# Designs of a minibinder against a DNA ligase BRCT domain

The target was the BRCT domain of DNA ligase from Buchnera aphidicola subsp. Baizongia pistaciae.

Target sequence: DNNNTLFRKKIVFSGSFSNFSRSKIIELSKKLGIIVVSSVSKSVDYIIIGKKPGRKLIKAKKFSIPGIYEKEFLNIINVYL

Starting binder sequence: GPETVDDLLDRLEDFIEQYIYGIESENYTADQIERMFNELIADLERKYRNLPSYTRAERIEFHLAIRDGKRKMREYKRSQ

All structures, and all judgments of whether an edit strengthened, weakened or preserved binding, were computed rather than measured.

## Methionine in place of Glu17

The binder's Glu17 packed against target Gly15, hydrogen-bonded to its backbone and formed a salt bridge with target Arg22. With methionine in its place, predicted affinity fell. No reliable complex emerged, perhaps because a long nonpolar side chain suited this polar site poorly. The starting design remained the incumbent, the best design so far.

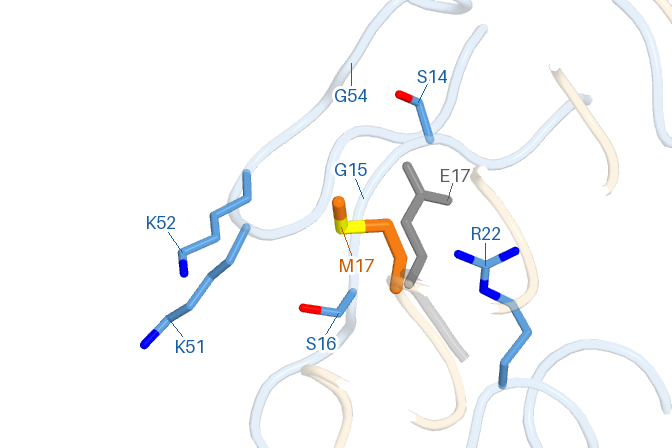
Methionine in place of Glu17 near target Gly15 and Arg22, with the old side chain gray, the new one orange and target residues blue. Here and below, any dashes link polar atoms that lie close in one sampled model; the text follows the consensus of the predictions, so the two can differ.

## Valine in place of His63

His63, in the binder's third helix, made no lasting target contact. Per the model, valine in its place probably left recognition intact. Valine also lay clear of the target, which likely explained the tie, and the incumbent stood.

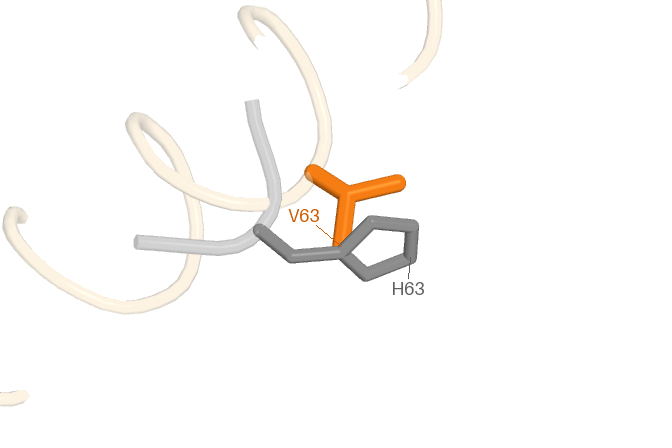
Valine in place of His63, with no target residue close enough to draw.

## Lysine in place of Ile23

The binder's loop residue Ile23 rested against target Asn19, Phe20 and Ser21. All told, the lysine variant was predicted to bind more strongly, and it became the incumbent. Lysine kept those contacts and also reached target Ser18. A side chain without isoleucine's branch next to the backbone may have settled more easily here.

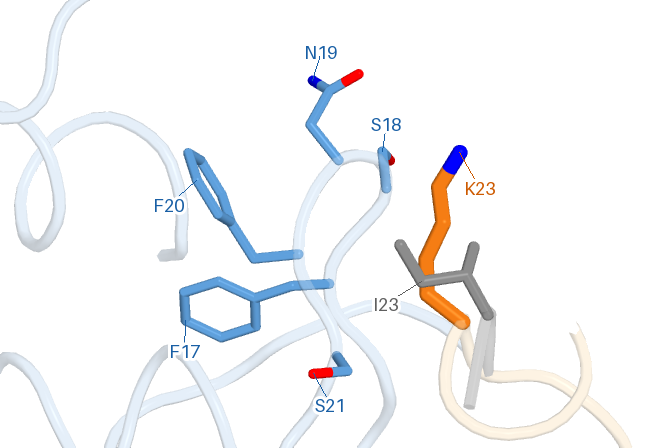
Lysine in place of Ile23, beside target Ser18, Asn19, Phe20 and Ser21.

## Methionine, leucine and arginine in place of Glu13, Glu17 and Glu24

These binder glutamates hydrogen-bonded to the target backbone at Arg55, Gly15 and Ser23, respectively. With all three edits made, the binder was expected to bind far worse, and the incumbent stayed. The variant could not be placed with confidence. Losing several carboxylates that faced target backbone was a plausible cause, though no single edit could be blamed.

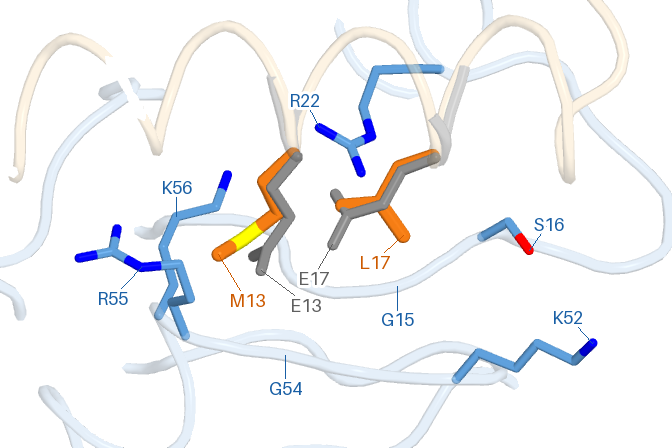
Leucine in place of Glu17 and methionine in place of Glu13, overlaid on the earlier pose near target Gly15, Arg22 and Arg55.

## Glycine in place of Asp10

Asp10, in the binder's first helix, formed salt bridges with target Arg55 and Lys59. With glycine in its place, computed affinity fell, and the edit was dropped. Glycine made no stable contact, although binder Glu17 gained a salt bridge to target Lys56. That apparently did not offset the lost pairings, and glycine may also have loosened the helix.

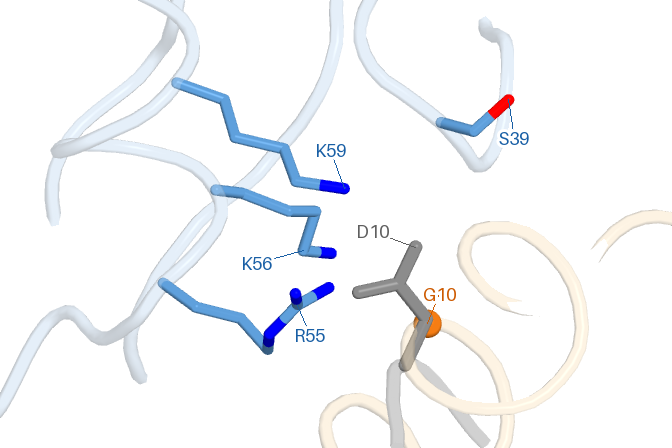
Glycine in place of Asp10, near target Arg55, Lys56 and Lys59.

## Leucine in place of Gly22

Gly22, in the binder's loop, only grazed target Ser16. Per the model, leucine in its place probably impaired recognition severely, so the incumbent was kept. No dependable binding arrangement was found. The faint original contact did not explain this; the loop may have needed glycine's small size or backbone freedom.

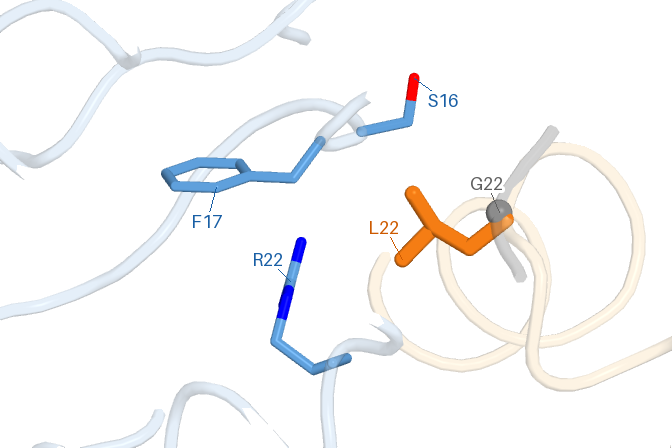
Leucine in place of Gly22, near target Ser16, Phe17 and Arg22.

## Methionine in place of Glu17, alongside Lys23

In the incumbent, Glu17 touched target Ser14 and Gly15 and paired with target Arg22. All told, the methionine variant was predicted to bind far more weakly and was set aside. Again no reliable complex emerged, suggesting that binder Lys23 could not compensate for a nonpolar side chain here.

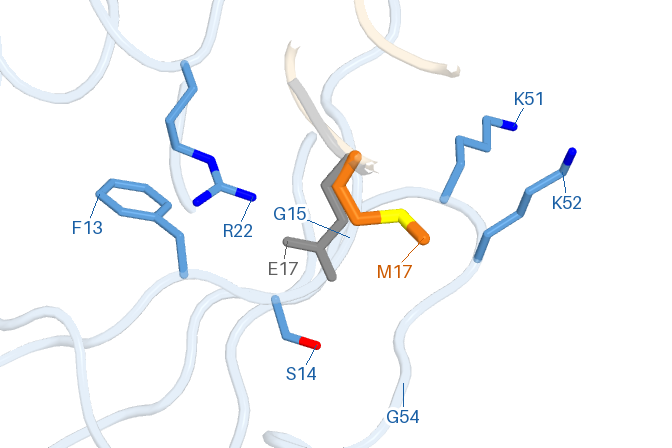
Methionine in place of Glu17, near target Ser14, Gly15 and Arg22.

## Aspartate in place of Tyr21

The binder's Tyr21 lay against target Lys52. With aspartate in its place, the binder was expected to bind about equally well, and the incumbent held. Aspartate formed a salt bridge with that lysine, and its backbone hydrogen-bonded to target Ser16. These polar contacts seemingly made up for the lost ring.

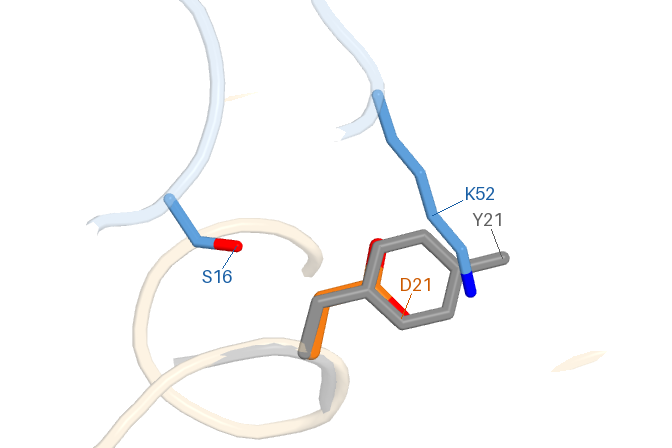
Aspartate in place of Tyr21, beside target Ser16 and Lys52.

## Tyrosine in place of Glu17

The binder's Glu17 linked the target's Gly15 backbone and Arg22 side chain. With tyrosine in its place, modelled affinity fell sharply, and glutamate was retained. The bound position became uncertain. Like methionine, the ring was probably too bulky and nonpolar for this site.

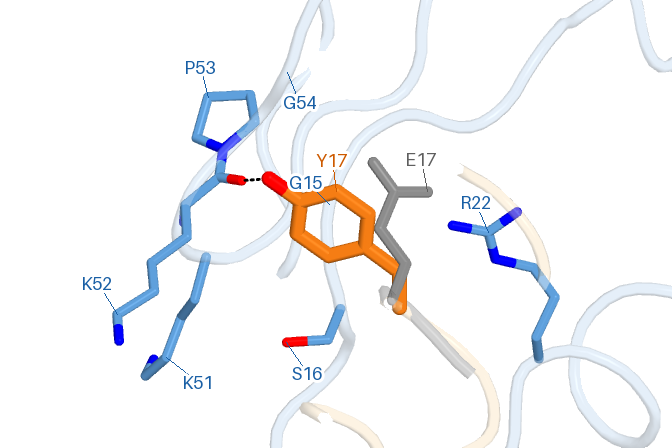
Tyrosine in place of Glu17, near target Gly15, Arg22 and Lys52.

## Phenylalanine, arginine and methionine in place of Leu9, Asp14 and Gln18

The binder's Leu9 and Gln18 leaned on target Arg55 and Arg22, respectively, while its Asp14 paired with target Lys56. Per the model, the three edits probably impaired recognition greatly, and none was kept. No convincing complex was obtained. Arginine may have been repelled by this basic surface, but its effect was not isolated.

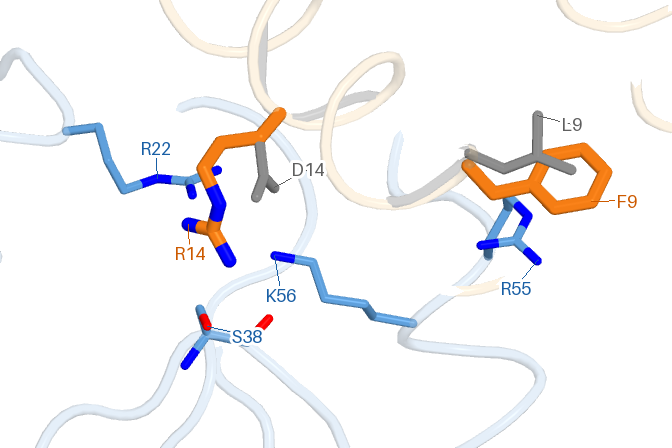
Arginine in place of Asp14 and phenylalanine in place of Leu9, overlaid on the earlier pose near target Arg22, Arg55 and Lys56.

## Asparagine, leucine and aspartate in place of Glu17, Lys23 and Glu24

Binder Glu17 engaged target Ser14, Gly15 and Arg22, binder Lys23 lay along target Ser18 to Ser21, and binder Glu24 hydrogen-bonded to target Ser23. All told, the triple variant was predicted to bind about as before, and the incumbent remained.

The new Asn17 touched only target Gly15, and Leu23 covered target Asn19 to Ser21. The new Asp24 kept the bonds to target Ser23 and added target Ser21 and the Arg22 backbone, while binder Asp14 paired with that arginine. Gains and losses may have cancelled.

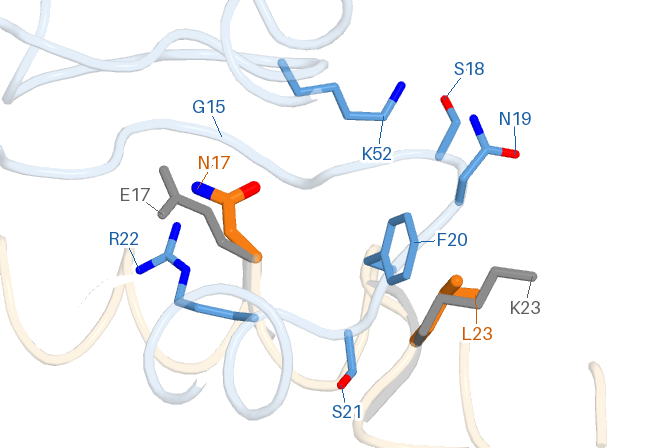
Asparagine in place of Glu17 and leucine in place of Lys23, near target Gly15, Phe20 and Arg22.

## Leucine in place of Lys23

The binder's Lys23 contacted target Ser18, Asn19, Phe20 and Ser21. With leucine in its place as the sole edit, the binder was expected to bind better, and this design became the incumbent. Leucine kept every contact except target Ser18, so neither that contact nor the charge appeared necessary. It may have offered nonpolar packing without isoleucine's early branch. The other two edits of the preceding design had apparently masked this benefit.

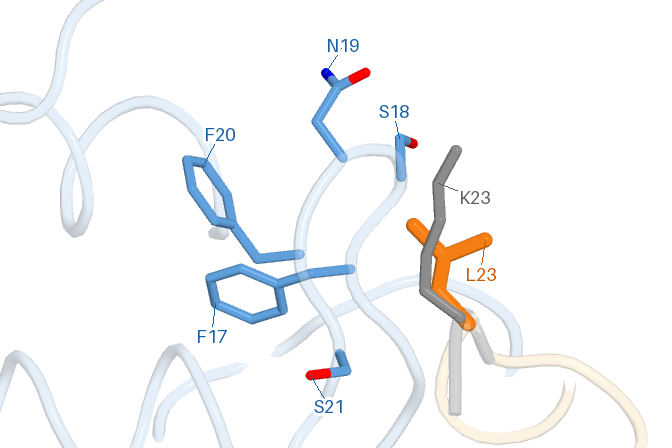
Leucine in place of Lys23, beside target Asn19, Phe20 and Ser21.

## Serine in place of Glu17

The binder's Glu17 still engaged target Ser14, Gly15 and Arg22. With serine in its place, predicted affinity held roughly steady, and the incumbent was unchanged.

Serine touched only target Gly15. However, binder Glu13 gained hydrogen bonds to target Ser14 and the Lys56 backbone while losing its packing against target Arg55, and binder Asp10 reached target Lys56. A small polar residue seemingly let its neighbours compensate for the missing salt bridge.

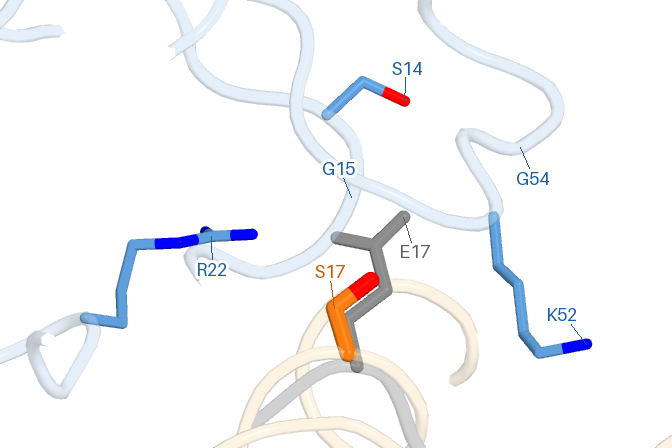
Serine in place of Glu17, near target Ser14, Gly15 and Arg22.

## Histidine in place of Glu61

Glu61, in the binder's third helix, formed a salt bridge with target Arg55. Per the model, histidine in its place probably impaired recognition, and the edit was discarded. Histidine made no persistent target contact, so the lost charge pair was the likely cause.

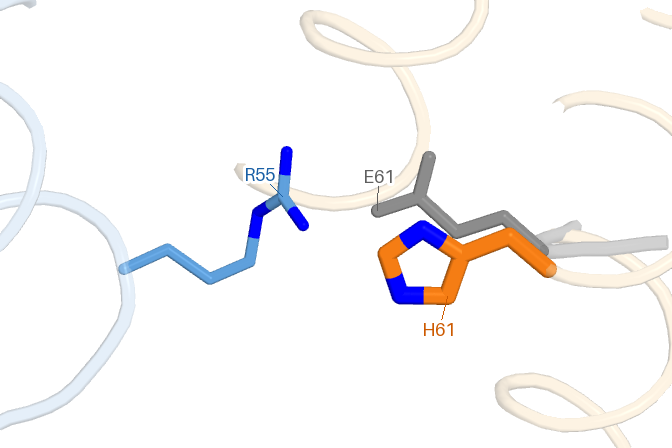
Histidine in place of Glu61, near target Arg55.

## Tyrosines in place of Asp6 and Gln18, serine in place of Tyr21

The binder's Asp6 paired with target Arg55 and Lys59, and its Gln18 and Tyr21 touched target Arg22 and Lys52, respectively. All told, the triple variant was predicted to bind far more weakly, leaving the incumbent in place. It had no well-defined bound position. Loss of the aspartate's salt bridges may have contributed, but the edits could not be separated.

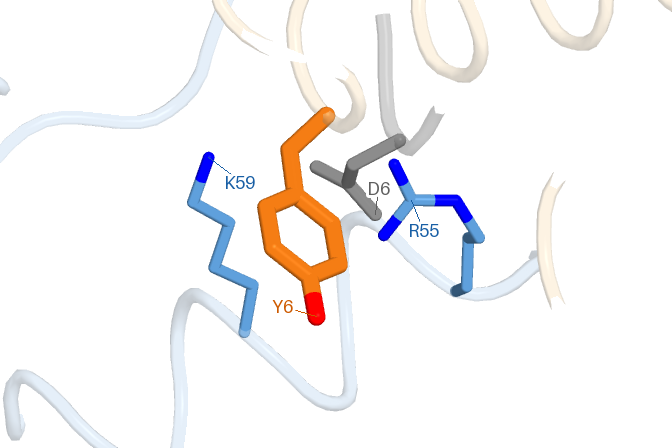
Tyrosine in place of Asp6, near target Arg55 and Lys59.

## Serine, aspartate and glycine in place of Glu17, Glu24 and Ser25

Binder Glu17 contacted target Ser14, Gly15 and Arg22, binder Glu24 bonded to target Ser23, and binder Ser25 had no regular target partner. With these edits made, the binder was expected to bind better, and all three were carried forward.

The new Ser17 touched target Gly15, while Gly25 remained unengaged. The new Asp24 nestled against target Ser21 and Arg22, hydrogen-bonding to the target's Arg22 backbone and Ser23 backbone and side chain. Elsewhere, the backbone of binder Asp6 bonded to target Arg55, and binder Asp10 gained target Ser39 and Lys56. Because serine alone had been neutral, the gain probably required at least one loop edit, though neither was tested alone.

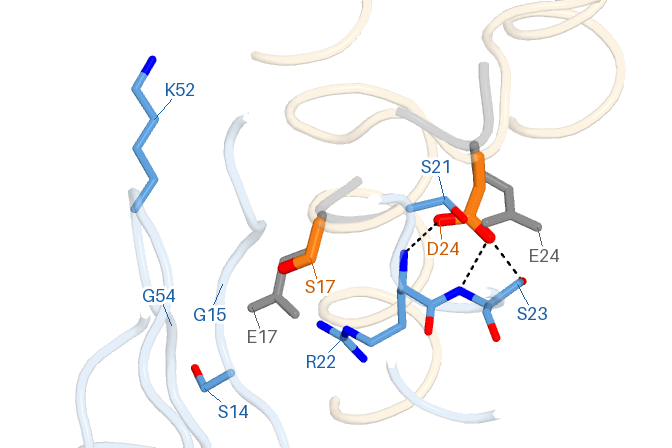
Serine in place of Glu17 and aspartate in place of Glu24, near target Gly15, Ser21, Arg22 and Ser23.

## The final design and what the target favored

The best design carried Ser17, Leu23, Asp24 and Gly25. Its interface was modelled with confidence, and it was predicted to bind far better than the start.

Final binder sequence: GPETVDDLLDRLEDFISQYIYGLDGENYTADQIERMFNELIADLERKYRNLPSYTRAERIEFHLAIRDGKRKMREYKRSQ

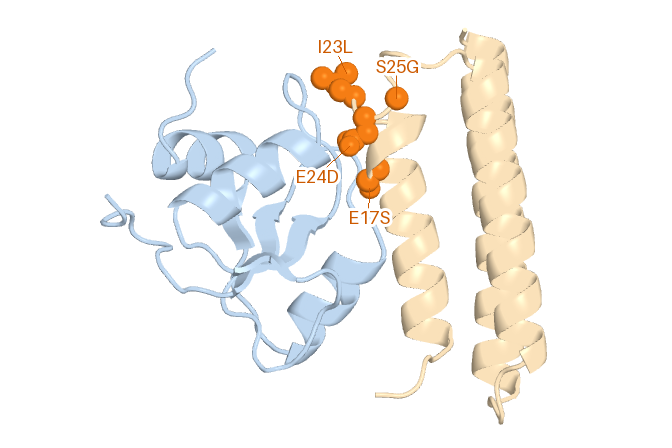
The final complex, with the target pale blue, the binder pale orange and side chains that differ from the start as orange spheres.

The predictions favored an acidic binder face against the target's Arg22, Arg55, Lys56 and Lys59. Binder Asp6, Asp10, Asp14 and Glu61 supplied the salt bridges, with single edits supporting the value of Asp10 and Glu61. Binder Glu13 bonded to the target backbone from Gly54 to Lys56, while the binder's Leu9 and Gln18 packed against the arginines.

On the binder, position 17 accepted glutamate or a small polar residue, and position 21 either tyrosine or aspartate. The loop fared best with glycine at 22, leucine at 23 ahead of lysine and then isoleucine, and Asp24 with Gly25 in combination with Ser17. The predictions disfavored bulky, largely nonpolar residues at 17, leucine at 22, and edits that stripped acidic side chains from around target Arg55.